User: The target is a prophage protein from Bacillota, possibly just one domain of it, and the binder is a 66-residue minibinder.

Target sequence: MLKVNGVVIATPKTFKVTISDLDGESNRNAKGELIRDRIAVKRKLECEWPPLTMAEISAILQAVKDIYFQVEYPDPMEGTMVTKTFYVGDRTSPMYRNNNGNILWEGLSMNFIEK

Starting binder sequence: DPELSEDELIKVFEKLMRLMMGEPKTENAKKSIEAALKILKRQAKTNPKIREMYEIMKKMYKSLFQ

Modelled complex:
Amino acid sequence: MLKVNGVVIATPKTFKVTISDLDGESNRNAKGELIRDRIAVKRKLECEWPPLTMAEISAILQAVKDIYFQVEYPDPMEGTMVTKTFYVGDRTSPMYRNNNGNILWEGLSMNFIEK
Amino acid sequence: DPELSEDELIKVFEKLMRLMMGEPKTENAKKSIEAALKILKRQAKTNPKIREMYEIMKKMYKSLFQ
């Protein structure tokens, strides 16, 4: 279950957390031990949605309308639900489908990148 | 004021969605969205499903672009 700024949005069919280390230059000390200059540890949340109704996709887009927003999600590194600040990186525009008179939006995906 | 084909309506909705998702929120994007909403408003007069979708799109536009 994902919350954006405290609001539950439609559940992705695929949800992946990527954890990336951002390091500076690595050096070895006089003993040959690796010394890493850790700059940051960043999360990327990769979300793909099932076909969405107009109301569902509207709620997602409105929830992430600001440049930065908070996301509550299950974090594998922390082993618990956490809240962090993200922005939208890569995204796909979904395709319109007419399913027996019902309009659905298929193929929405978004990457949330930690601030 | 001709009625749009289903294919033409699909193109209007997809264009609206691309514009709503696009960055940056330029004046050209606003003008394009407003033009597409006018088209949908006309079609909504005779089609309740289009009216429902139009109202949601209009609300989304106001929320995203103010």
């Amino acid at each position: 279950m994902l919350k954006v700024n405290g609001v539950v949005i439609a559940t992705p069919k695929t949800f992946k957390v990527t954890i990336s280390d951002l390091d500076g230059e690595s050096n070895r000390n006089a003993k040959g031990e690796l010394i890493r200059d850790r700059i940051a540890v960043k999360r990327k949340l990769e979300c793909e949605w099932p076909p969405l109704t107009m109301a569902e996709i509207s709620a997602i887009l409105q929830a992430v309308k600001d440049i930065y927003f908070q996301v509550e999600y299950p974090d594998p590194m922390e082993g618990t639900m956490v809240t962090k600040t993200f922005y939208v990186g890569d995204r796909t525009s979904p395709m319109y489908r007419n399913n027996n008179g019902n309009i659905l939006w298929e193929g929405l995906s978004m990457n949330f990148i930690e601030k | 004021d001709p009625e749009l084909s289903e294919d033409e309506l699909i193109k209007v909705f997809e264009k609206l969605m691309r514009l709503m998702m696009g960055e940056p929120k330029t004046e050209n994007a606003k003008k394009s969205i407003e033009a597409a909403l006018k088209i949908l408003k006309r079609q909504a007069k005779t089609n309740p499903k289009i009216r429902e979708m139009y109202e949601i799109m209009k609300k989304m536009y106001k929320s995203l672009f103010q």

What is the site like?

Model: It spans a target helix carrying M54, I57, S58, L61 and Q62, and neighboring strands and loops carrying K65, R91, S93, P94, Y96, I103, W105 and L108. The binder faces this mix of hydrophobic and polar groups with helices 1 and 3. All structures and binding effects described here come from computation, not measurement. Each variant is compared with the parent sequence, the best design up to that point.

User: What does E23->D do?

Model: E23, in a binder loop, only grazes target R91. Predicted binding is reduced, and the variant has no reliable placement. A shorter acid may reach the arginine less easily, though so faint a contact explains little.

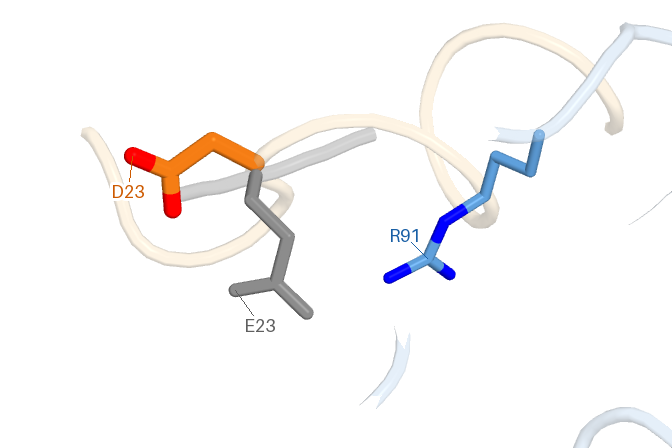
E23->D near target R91, with the old side chain gray, the new one orange and target residues blue. Each close-up shows one of several predicted models, with close polar atoms joined by dashes; the text goes by what most predictions agree on, which may be fewer bonds.

User: And E6->G + E14->M + R18->K?

Model: In binder helix 1, E6 hydrogen-bonds to target N98, E14 rests against target Y96 and bonds to its backbone, and R18 brushes target S93. The calculation disfavors the combination and leaves its pose uncertain. Losing the glutamates' hydrogen bonds may matter, but no change is isolated.

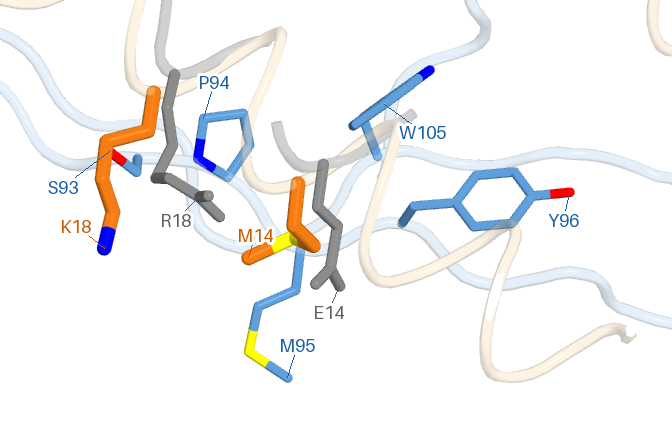
E14->M and R18->K with target S93, P94, M95, Y96 and W105.

User: What about K49->Q?

Model: K49, in binder helix 3, hydrogen-bonds to the backbone of target G101. Predicted binding is essentially unchanged, so the parent sequence stays. Glutamine keeps that bond and lies against target I103, suggesting that a neutral donor suffices.

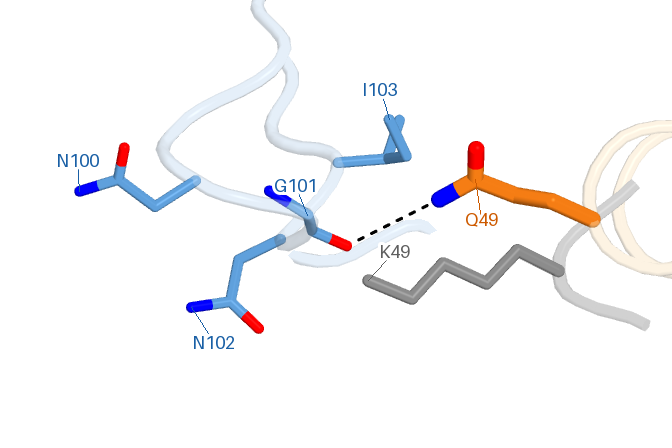
K49->Q beside target N100, G101, N102 and I103.

User: How does E14->A + K49->E + M60->F fare?

Model: Binder E14 and K49 bond to the target backbone at Y96 and G101, while M60 in helix 3 touches target S58 and L61. Predicted affinity falls, and no dependable pose emerges. Alanine and glutamate probably cannot preserve those bonds, though the phenylalanine could also contribute.

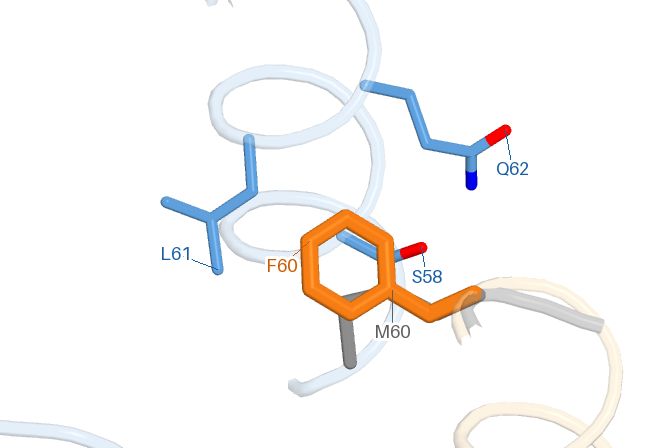
M60->F, laid onto the earlier design's pose, with target S58, L61 and Q62.

User: What happens with M60->T?

Model: This replaces the same methionine lying against target S58 and L61. Predicted binding is improved, and the variant becomes the parent sequence. T60 hydrogen-bonds to target S58, so a small hydroxyl-bearing side chain plausibly suits the serine better.

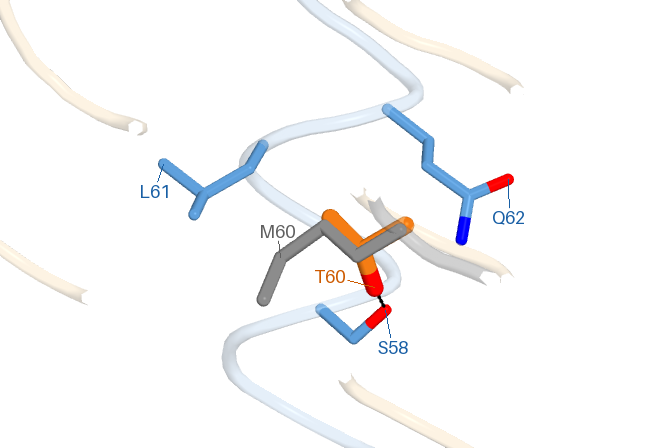
M60->T with target S58, L61 and Q62.

User: And M53->F + T60->W + L64->Y?

Model: Along binder helix 3, M53 contacts target M54 and I103, T60 bonds to target S58, and L64 meets target L61 and K65. The set is predicted to be severely damaging, with no clear binding arrangement. Three aromatic rings may crowd this face while removing the threonine's bond, but their effects cannot be separated.

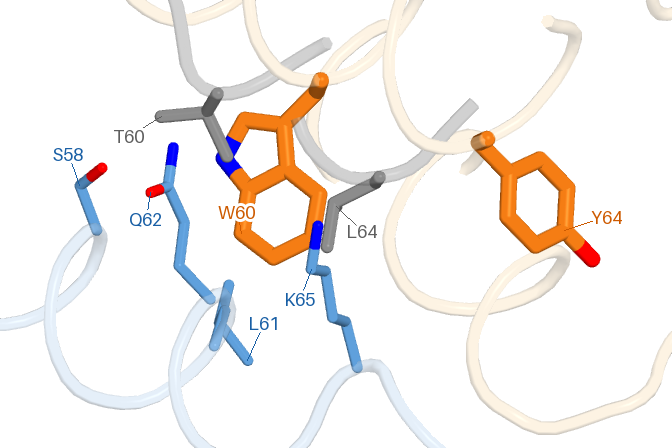
T60->W and L64->Y with target S58, L61, Q62 and K65.

User: What does M17->I do?

Model: M17, in binder helix 1, sits against target I57, P94 and W105. Predicted affinity rises sharply, making this the parent sequence. I17 keeps those partners and adds target M54. Nearby, binder I10 gains target I103, and binder E14 gains target M95 and W105, although some contacts disappear, including the bond from binder E6 to target N98. The branched, less flexible side chain probably fits this hydrophobic patch more snugly.

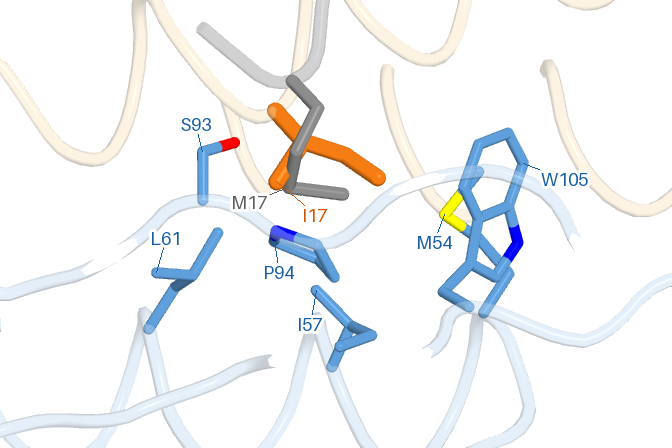
M17->I among target M54, I57, L61, P94 and W105.

User: How about I17->R + M57->T + T60->N?

Model: Binder I17 occupies that patch, M57 in helix 3 touches target M54, and T60 engages target S58 and L61. This is expected to be a far weaker binder, and its placement is unresolved. Burying arginine's charge is a plausible cause, though the other changes may share the blame.

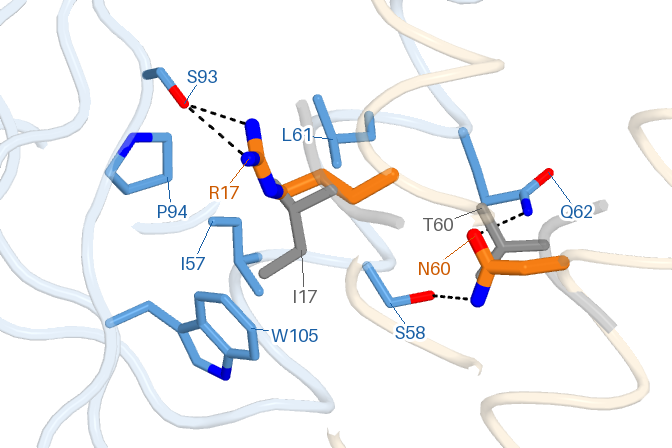
I17->R and T60->N with target I57, S58, L61, P94 and W105.

User: And I17->V?

Model: The isoleucine contacts target M54, I57, P94 and W105. Predicted binding is reduced. Valine retains M54 and P94 but loses I57 and W105, even as binder M21 picks up target L61. Being one carbon smaller, it seems unable to span the patch.

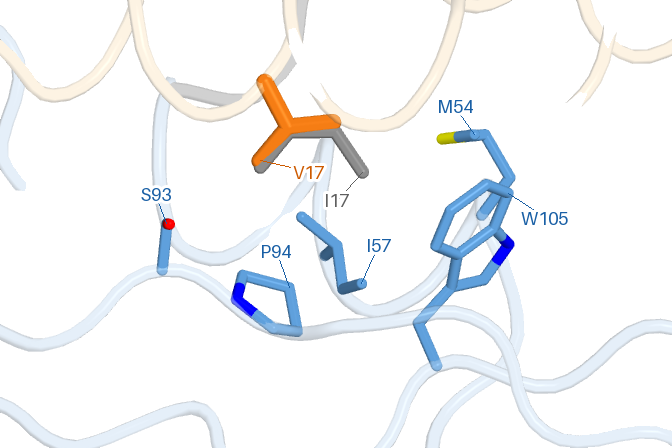
I17->V with target M54, I57, S93, P94 and W105.

User: What comes of K49->F + S63->N + L64->Y?

Model: In binder helix 3, K49 bonds to target G101 and touches target I103, S63 hydrogen-bonds to target Q62 and K65, and L64 leans on that lysine. The variant is disfavored by the calculation. F49 keeps the I103 contact without the G101 bond. N63 bonds to Q62 and, through its backbone, to K65, while Y64 contacts target L61 and K65 and bonds to L61's backbone. The lost G101 bond may outweigh the gains, but the contacts give no clear answer.

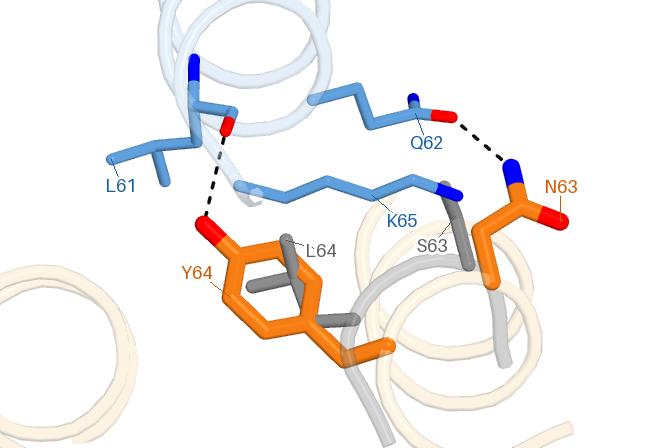
S63->N and L64->Y with target L61, Q62 and K65.

User: What about K15->Y?

Model: K15, in binder helix 1, makes no lasting contact with the target. The change is predicted to be tolerated, with no clear gain, and is not kept. Tyrosine finds no steady partner either, presumably because the position lies outside the interface.

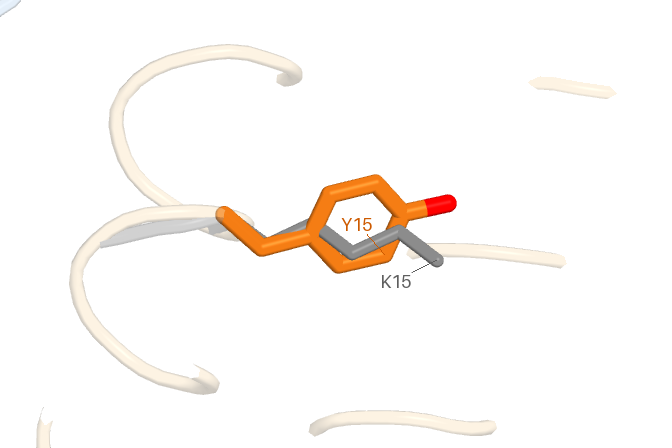
K15->Y, with no target residue close enough to draw.

User: And F13->Y?

Model: F13, in binder helix 1, rests on target M54 and W105. Predicted affinity falls. Tyrosine keeps both, but binder E14 loses target M95 and its bond to target Y96, and binder I17 trades target M54 for L61. Binder K59 also gains target Q62. The added hydroxyl may nudge the helix out of its preferred seating.

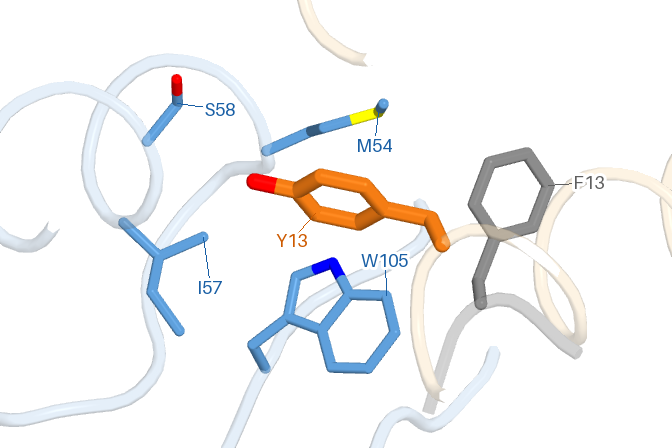
F13->Y with target M54, I57, S58 and W105.

User: How does R18->E fare?

Model: R18, in binder helix 1, lies against target S93. Predicted binding is about unchanged, and the parent sequence keeps arginine. E18 still touches S93 and bonds to it through its own backbone, while binder E23 forms a salt bridge with target R91. These additions bring no evident benefit, and the charge at position 18 appears to matter little.

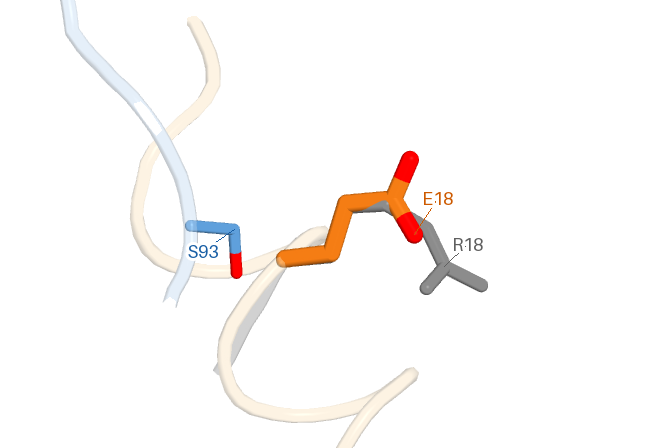
R18->E beside target S93.

User: What happens with I17->S?

Model: Binder I17 bridges target M54, I57, P94 and W105. Predicted binding is greatly reduced, with no trustworthy pose. Serine is probably too small and polar to cover this nonpolar surface.

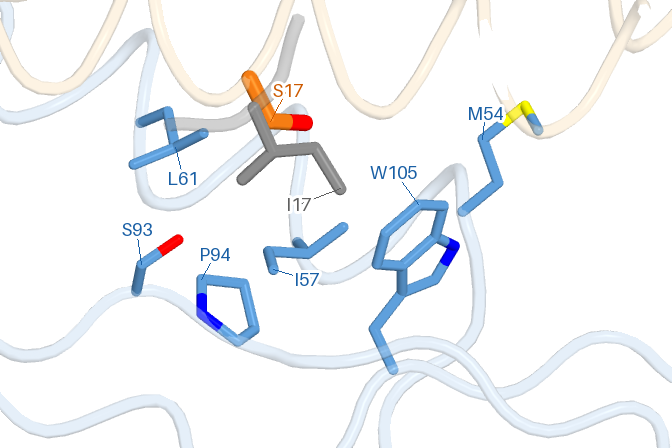
I17->S among target M54, I57, L61, P94 and W105.

User: And E14->M + I17->Y + M21->Q?

Model: In binder helix 1, E14 contacts target M95, Y96 and W105, I17 fills the hydrophobic patch, and M21 touches target R91, S93 and L108. The calculation strongly disfavors this variant and cannot place it reliably. Tyrosine may be too bulky, glutamine too polar, or the loss of the glutamate's hydrogen bond costly.

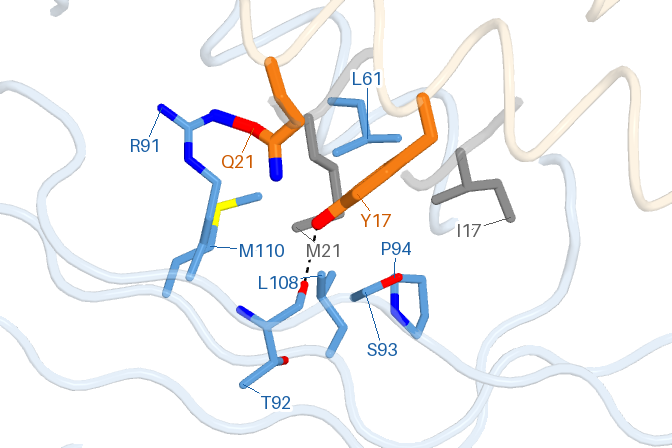
I17->Y and M21->Q with target L61, R91, S93, P94 and L108.

User: What does D1->S + M20->F + M21->L do?

Model: D1, at the binder's tip, has no steady target partner. In helix 1, M20 touches target L61, while M21 meets target R91, S93 and L108, its backbone bonding to R91. The combination is predicted to be advantageous and becomes the parent sequence. S1 remains free and F20 stays on L61. L21 keeps S93, L108 and the backbone bond, but now rests against L61 in place of R91. The backbone of binder G22 also bonds to R91, and binder S63 exchanges its bond to target Q62 for a backbone bond to target K65. Closer packing around L61 may explain the gain, though no single change can be credited.

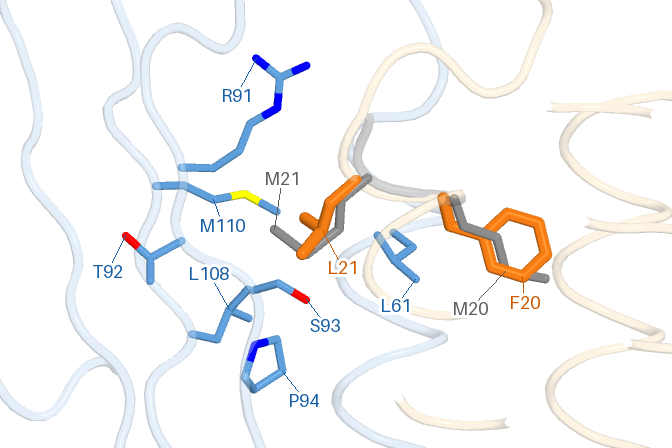
M20->F and M21->L with target L61, R91, S93, L108 and M110.

User: Which design comes out best overall?

Model: The one carrying D1->S + M17->I + M20->F + M21->L + M60->T, which is expected to be a far stronger binder than the starting design.

Its sequence: SPELSEDELIKVFEKLIRLFLGEPKTENAKKSIEAALKILKRQAKTNPKIREMYEIMKKTYKSLFQ

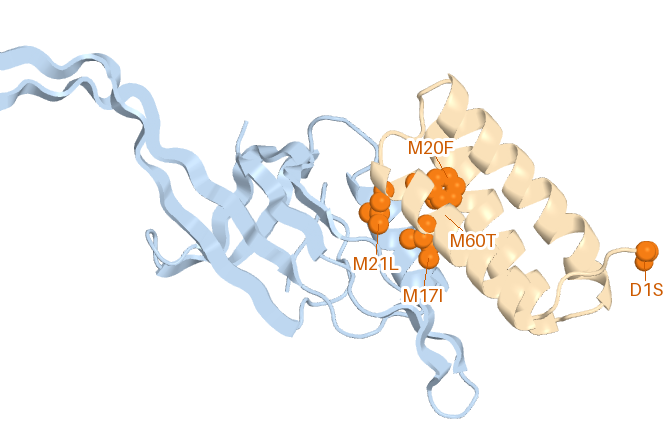
The whole final complex, with the target pale blue, the binder pale orange and side chains that differ from the start as orange spheres.

User: So what does this target want from a binder?

Model: The predictions favor a closely fitted hydrophobic face on helix 1. Binder position 17 gives the clearest lesson: against target M54, I57, P94 and W105, isoleucine does much better than methionine, while valine falls short of isoleucine and serine far short. Phenylalanine is preferred to tyrosine at position 13. Binder F20 and L21, favored as part of a combination, cover target L61, and binder E14 bonds to the backbone of target Y96.

On helix 3, the predictions favor threonine at position 60, facing target S58, and accept lysine or glutamine at 49 as a donor to target G101, with binder M53, I56 and M57 covering target M54. Binder positions 15 and 18 tolerate the changes tried. The calculations argue against shortening binder E23, putting a small or polar residue at position 17, and the tested combinations that bring aromatic rings onto the contact face of helix 3.